Q: How does a binder grip a patch where leucine, alanine and glycine lie among acidic side chains? That is the problem at this site on a nucleoside deaminase from Microbacterium sp.

The target: MLRVAKDEALAGLAEGGIPIGAALFDSAGRLLGSGHNRRVQDDDAAMHAETAAFHAAGRQRSYRDTTMVTTLSPCWYCSGLVRQFGIGRVIVGDDVSFLGGQDWLAENGVEVIVVNDPELISLMGAFIRDDPTLWNEDIGEG

The starting minibinder, 82 residues long: SENLSPEEKKARLKKAKVIMGKAFMTGEDPDVSEFAEEDLDEMISMLEKNMKKASPKRREYYKKFRDRVKEVREKLLKKKQQ

A model of the two together, with the target as the first chain:
Amino acid sequence: MLRVAKDEALAGLAEGGIPIGAALFDSAGRLLGSGHNRRVQDDDAAMHAETAAFHAAGRQRSYRDTTMVTTLSPCWYCSGLVRQFGIGRVIVGDDVSFLGGQDWLAENGVEVIVVNDPELISLMGAFIRDDPTLWNEDIGEG
Amino acid sequence: SENLSPEEKKARLKKAKVIMGKAFMTGEDPDVSEFAEEDLDEMISMLEKNMKKASPKRREYYKKFRDRVKEVREKLLKKKQQ
């Protein structure tokens, strides 16, 4: 699961974007959709990795037994997406570089699994050091 | 291959981006035989587009990546001319 999100983050990096990836899986572990942050590529501030993966998955009857995998802790509105559609589980690749709404998710019945993959932490840390202005824009602090 | 569907070409490009992204992250040189010329051209085009939108500091960041993709492209072309 996390490998798919990591590959999305790496593809985003190669495009010159913010290297955050995500993927949505059904209860059988089948990939429904994946995506990465599109702020730079599409001039779309609201298209975070999670929203891109959700969009790519298309219309589903229910999201209740799905898993959202993301390379970075989901921000507030992506956490809201998880809650709104009842996504049952979130796997977080990195909650060191950024901590968004994952505690709120855990408090409200979403299973949150934190992996903290050293490669993802290093990737995100290097990006934040190299372009803090772009990062601050994406988290509403620019 | 020249007869790839649009979906197959998109998948090939995505695989190329993952390989190149990993090379950017690690600093290791990728195997140039893993790339199609048109995918490298597309990556260069995307990076140049982003450079035009970027602050001066961010422009230097993109230029570094774009120049590295151009080096891989040149190595691929030299290999084909052998």
């Amino acid at each position: 699961m996390l490998r798919v999100a990591k590959d999305e983050a790496l593809a985003g990096l190669a495009e010159g974007g913010i290297p955050i990836g995500a993927a949505l899986f059904d209860s059988a572990g089948r990939l429904l959709g994946s995506g990465h942050n599109r702020r730079v590529q599409d001039d779309d501030a609201a298209m975070h990795a999670e929203t891109a993966a959700f969009h790519a998955a298309g219309r589903q009857r229910s999201y209740r037994d799905t898993t959202m995998v993301t390379t970075l802790s989901p921000c507030w509105y992506c956490s809201g997406l998880v809650r709104q559609f009842g996504i049952g589980r979130v796997i977080v690749g990195d909650d060191v570089s950024f901590l968004g709404g994952q505690d709120w998710l855990a408090e409200n019945g979403v299973e949150v699994i934190v992996v903290n993959d050293p490669e993802l932490i290093s990737l995100m840390g290097a990006f934040i050091r190299d372009d803090p202005t772009l990062w601050n824009e994406d988290i509403g602090e620019g | 291959s020249e007869n790839l569907s649009p979906e197959e070409k998109k998948a090939r490009l995505k695989k190329a981006k993952v390989i190149m992204g990993k090379a950017f992250m690690t600093g290791e040189d990728p195997d140039v035989s893993e790339f199609a010329e048109e995918d490298l051209d597309e990556m260069i085009s995307m990076l140049e587009k982003n450079m035009k939108k970027a602050s001066p500091k961010r422009r230097e960041y993109y230029k570094k990546f774009r120049d590295r993709v151009k080096e891989v492209r040149e190595k691929l072309l030299k290999k084909k001319q052998q």

A: It has to cover nonpolar surface while accommodating the charges around it. Every structure and outcome here is a computed prediction, with no binding measured. Each mutant is compared with the template, meaning the best design so far, and replacements are always in the binder.

Q: What would you expect Ser45Ala to do to binding strength?

A: Probably nothing, by the prediction. Neither serine nor alanine at this helix 2 position keeps a contact with the target, and the template stays as it is.

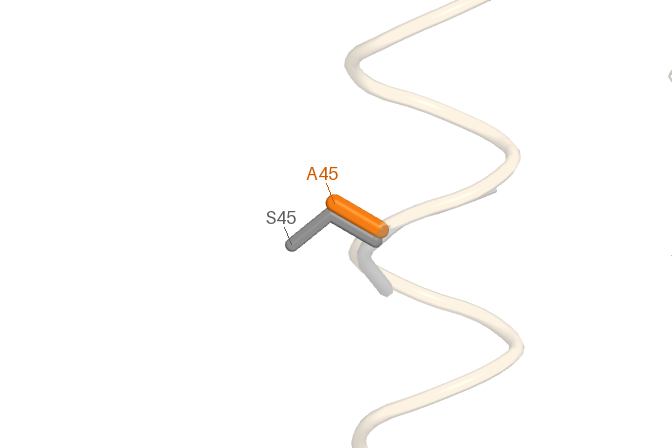
Ser45Ala, with no target residue near enough to draw; close-ups show old side chains gray, new ones orange and target residues blue. Here and below, any dashes link polar atoms that lie close in one sampled model; the text counts only contacts that most of the models share.

Q: Up, down or flat: binding after Val18Phe + Gly21Phe?

A: Predicted to go sharply down. In helix 1, Val18 rests against the target's Asp7 and Leu10, while Gly21 grazes its Leu10, Leu13 and Ala14. The mutant cannot be placed reliably. Two rings may crowd this face, though neither can be blamed alone.

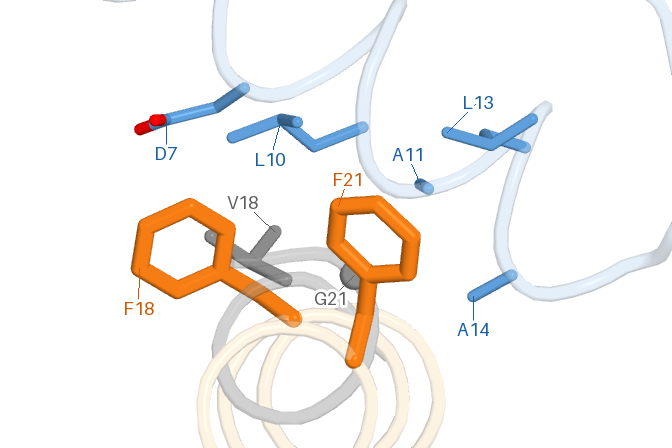
Val18Phe + Gly21Phe, with target Asp7, Leu10, Ala11, Leu13 and Ala14.

Q: Tell me if Lys17Tyr compromises binding.

A: Yes, modelled binding is compromised. Lys17 in helix 1 lies across the target's Ala11, Ala14 and Glu15, forming a salt bridge with the glutamate. Tyrosine touches the same residues, so the missing charge pair is the likely cost.

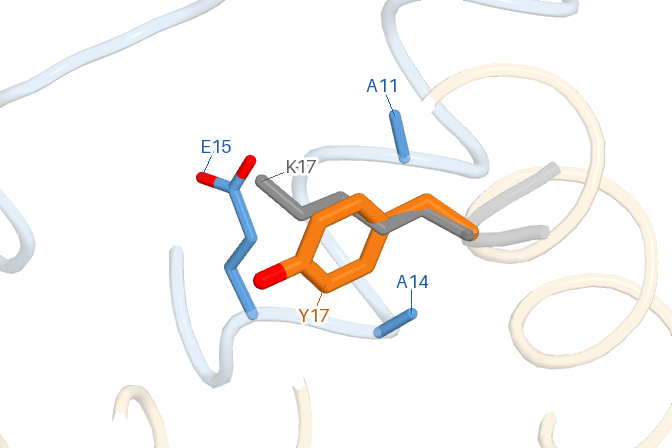
Lys17Tyr, with target Ala11, Ala14 and Glu15.

Q: Estimate whether Phe24His + Arg58Met improves, impairs or maintains binding.

A: It is expected to impair it. In helix 1, histidine keeps phenylalanine's contact with target Leu13 but loses Ala14. In helix 3, methionine keeps arginine's contact with target Leu134 but loses the salt bridge to Asp131. Either loss could matter.

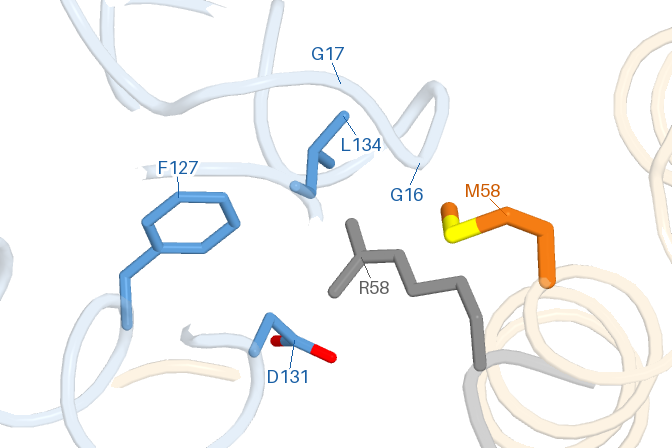
Arg58Met, with target Phe127, Asp131 and Leu134.

Q: What should Lys17His do to binding?

A: Weaken it greatly, the prediction says. No dependable bound arrangement emerges. Histidine is shorter than lysine and mostly neutral, so it presumably cannot replace the bridge to target Glu15.

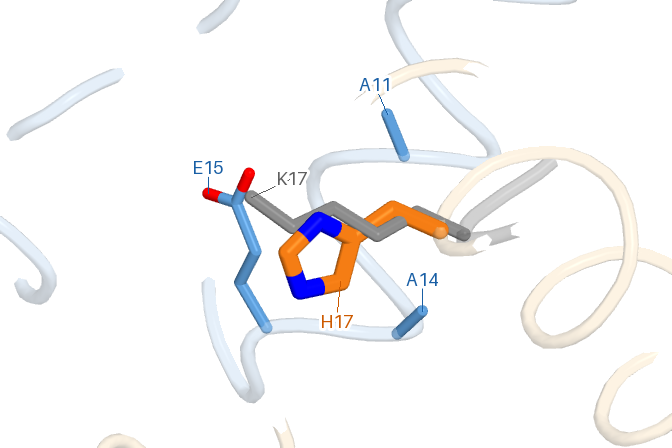
Lys17His, with target Ala11, Ala14 and Glu15.

Q: Is binding up, down or flat after Met46Phe?

A: Flat, as computed. The ring in helix 2 retains methionine's contact with target Glu15 and adds Gln41, while the binder's Tyr61 leaves target Asp130. The exchange brings no clear benefit, so Met46 stays.

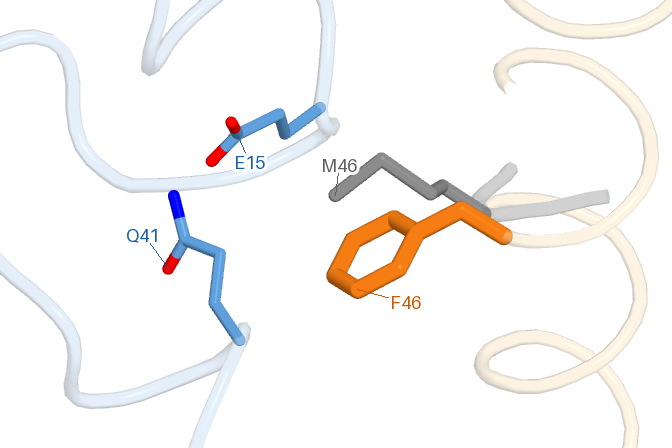
Met46Phe, with target Glu15 and Gln41.

Q: Does Lys17Val compromise binding?

A: Yes, severely in the prediction, which finds no convincing placement. Valine is short, branched and uncharged. Taken with tyrosine and histidine, it suggests that this position needs both reach across target Ala14 and a positive tip for Glu15.

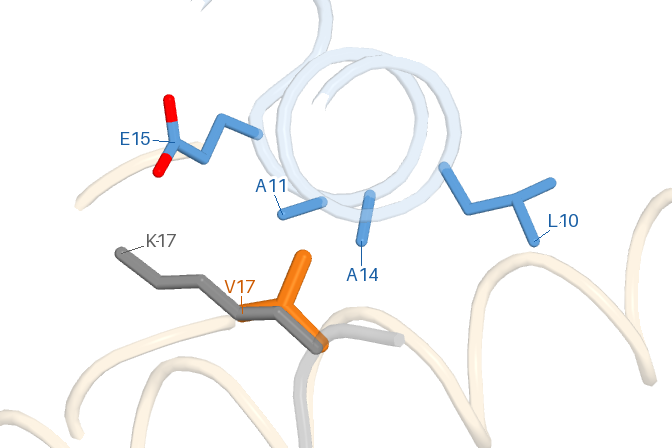
Lys17Val laid onto the template's pose, with target Leu10, Ala11, Ala14 and Glu15.

Q: Would Met25Glu + Tyr61Arg improve, impair or maintain binding?

A: Likely impair it, as modelled. Met25 in helix 1 touches the target's Leu10, Glu119 and Leu123, and glutamate keeps only Leu123. In helix 3, position 61 trades target Asp130 for Phe127. A carboxylate may be ill suited to leucines and another acid, but the two effects cannot be separated.

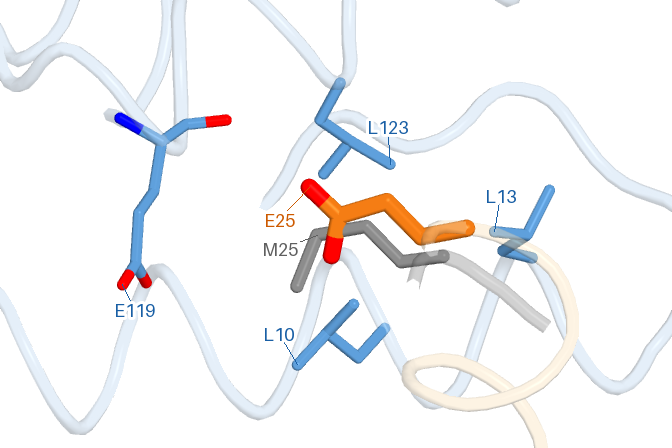
Met25Glu, with target Leu10, Leu13, Glu119 and Leu123.

Q: What do you expect Asn50Val + Tyr61Met to do to binding?

A: They are predicted to strengthen it, and both enter the template. In helix 2, valine keeps asparagine's contact with target Val40 but gives up a hydrogen bond to the Glu15 backbone. Met61 loses tyrosine's contact with target Asp130 and finds no lasting partner. These contacts don't explain the gain, and neither replacement can take sole credit.

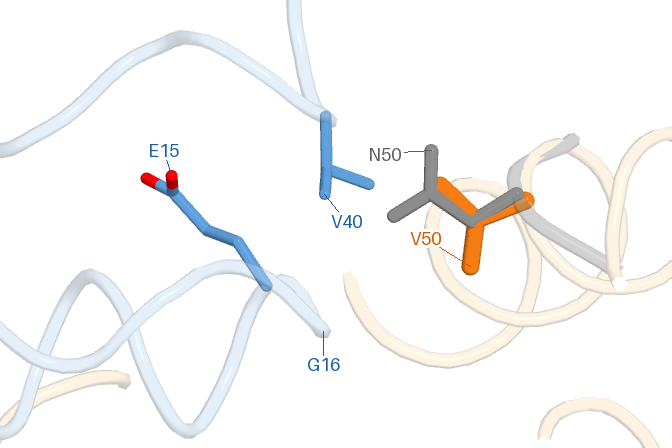
Asn50Val, with target Glu15, Gly16 and Val40.

Q: Up, down or flat after Val18Asp + Leu47Phe?

A: Computed binding goes far down. Asp18 loses valine's contact with target Leu10 and puts a negative charge beside target Asp7. In helix 2, Phe47 settles against the target's Ala14, Glu15 and Gly16, which leucine only brushes. Repulsion is a plausible cause, although the larger ring may contribute.

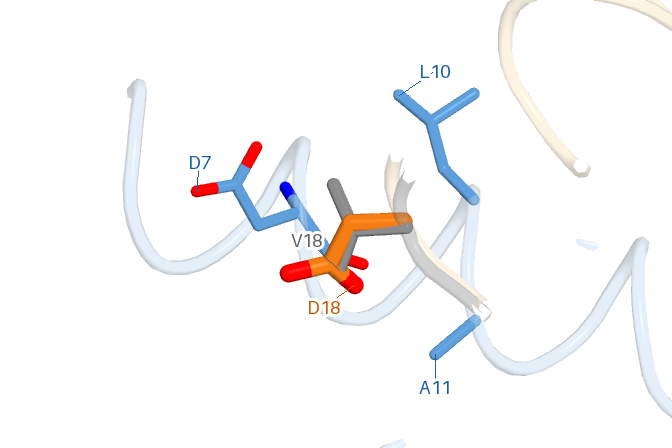
Val18Asp, with target Asp7, Leu10 and Ala11.

Q: Tell me whether Gly21Met compromises binding.

A: It doesn't; predicted binding strengthens, and Met21 joins the template. Glycine hardly reaches the target's Leu10, Leu13 and Ala14, whereas methionine lies against all three, probably filling a nonpolar gap. Nearby contacts shift: the binder's Lys22 gains a salt bridge to target Asp7, Val18 moves from target Leu10 to Ala11, and Phe24 leaves target Leu13.

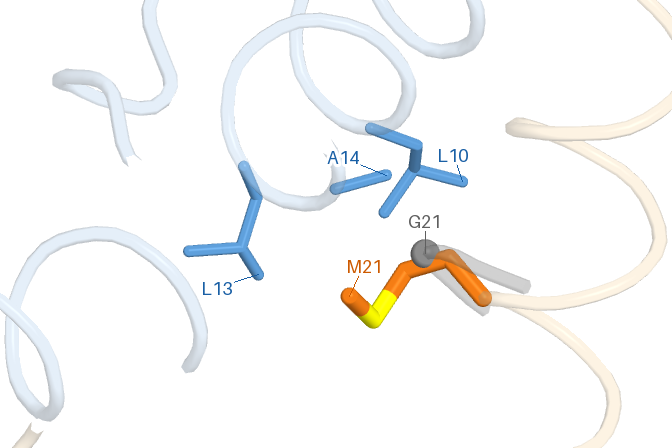
Gly21Met, with target Leu10, Leu13 and Ala14.

Q: Estimate the effect of Val50Ala + Phe65Tyr on binding.

A: A large impairment is expected. In this template Val50 sits against target Gly16, which alanine scarcely reaches. Tyr65 in helix 3 keeps phenylalanine's contact with target Ala14, but the binder's Met21 and Met25 both lose target Leu10. Lost bulk, an awkward hydroxyl or both may disturb the fit.

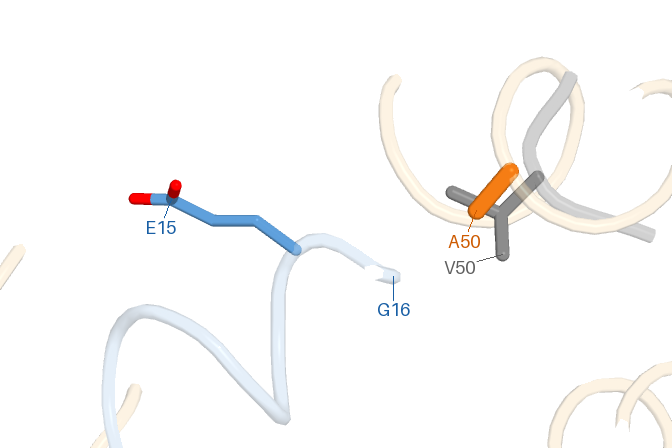
Val50Ala, with target Glu15 and Gly16.

Q: What would Val50His do to binding, if anything?

A: Probably weaken it, according to the prediction. Histidine exchanges valine's contact with target Gly16 for Val40, Gln41 and a hydrogen bond to the Glu15 backbone. The binder's Lys53 also gains a salt bridge to target Asp43. Those additions don't account for the decline; perhaps burying a polar ring costs more than they return.

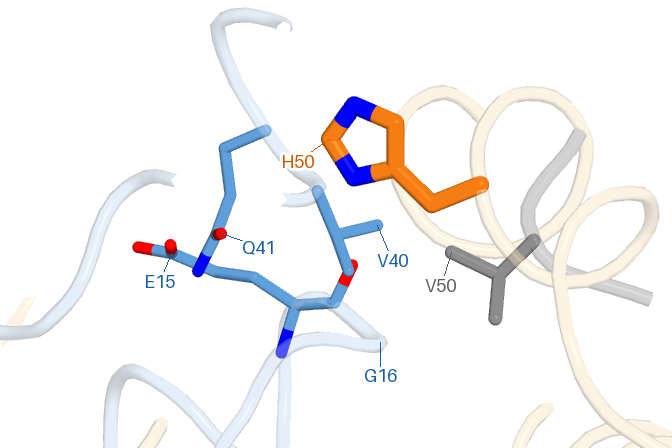
Val50His, with target Glu15, Gly16, Val40 and Gln41.

Q: Does binding go up, go down or stay flat with Lys53Glu + Arg58Tyr?

A: Down, as modelled. Arg58 now hydrogen-bonds to the target's backbone at Gly16 and Gly17 and pairs with Asp131. Tyrosine loses those links, keeping target Phe127 and adding Asp130. In helix 2, Lys53 only skims target Val40 and Asp43, and glutamate holds no contact. Losing arginine looks more important, but that is an inference.

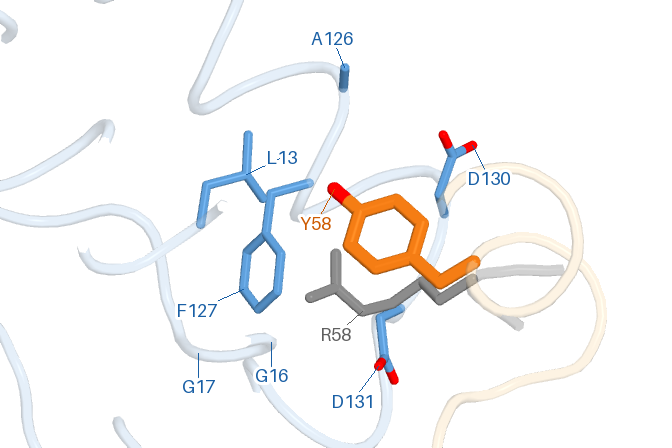
Arg58Tyr, with target Gly16, Gly17, Phe127, Asp130 and Asp131.

Q: Is binding compromised by Lys57Ile + Arg58Ile?

A: Yes, the predicted loss is large. These helix 3 neighbors form salt bridges with target Asp130 and Asp131, respectively. Ile58 still touches both acids but has neither arginine's charge nor its hydrogen bonds, and Ile57 has no steady partner. Removing Lys57's charge from beside target Arg129 apparently cannot compensate.

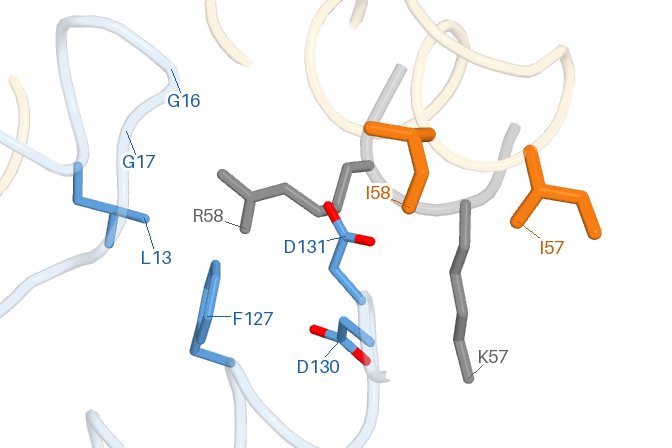
Lys57Ile + Arg58Ile, with target Gly16, Gly17, Phe127, Asp130 and Asp131.

Q: Does Met21Ile improve, impair or maintain binding?

A: It is expected to impair it. Isoleucine meets the same target residues, Leu10, Leu13 and Ala14, so the contacts offer no clear reason. Methionine's flexible, unbranched chain may follow this surface more closely.

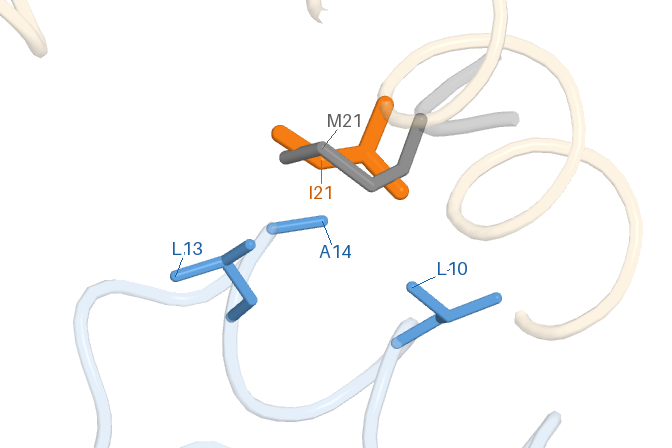
Met21Ile, with target Leu10, Leu13 and Ala14.

Q: Which design comes out best overall?

A: The one carrying Gly21Met + Asn50Val + Tyr61Met. It fares far better than the start in the predictions, and its interface is modelled with confidence.

Its sequence: SENLSPEEKKARLKKAKVIMMKAFMTGEDPDVSEFAEEDLDEMISMLEKVMKKASPKRREMYKKFRDRVKEVREKLLKKKQQ

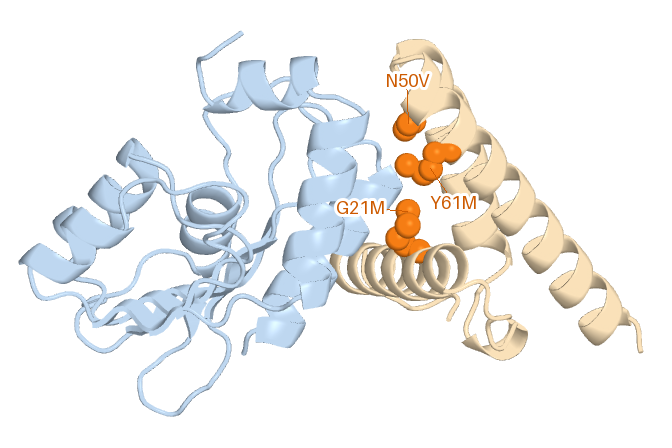
The final complex, with the target pale blue, the binder pale orange and the changed side chains as orange spheres.

Q: What does this target want from a binder?

A: The predictions favor a nonpolar center edged with positive charge. At the center, a flexible methionine at binder position 21 covers the target's Leu10, Leu13 and Ala14, flanked by the binder's Val18, Met25 and Phe65. Beside target Gly16, valine at position 50 is preferred to histidine, and the binder's Tyr62 hydrogen-bonds to the target's Leu13 backbone.

Around that center, the binder's Lys14, Lys17, Lys22, Lys57 and Arg58 pair with the target's Glu8, Glu15, Asp7, Asp130 and Asp131, respectively. The case for Lys17 is the most direct. Arg58 also reaches the backbone of the target's glycine loop, though it is only ever replaced alongside another residue.

The predictions argue against neutral side chains at 17 and isoleucine at 21. With less certainty, because the replacements come in pairs, they also disfavor acids at 18 or 25, rings at both 18 and 21, alanine at 50 and removing the positive charges at 57 and 58.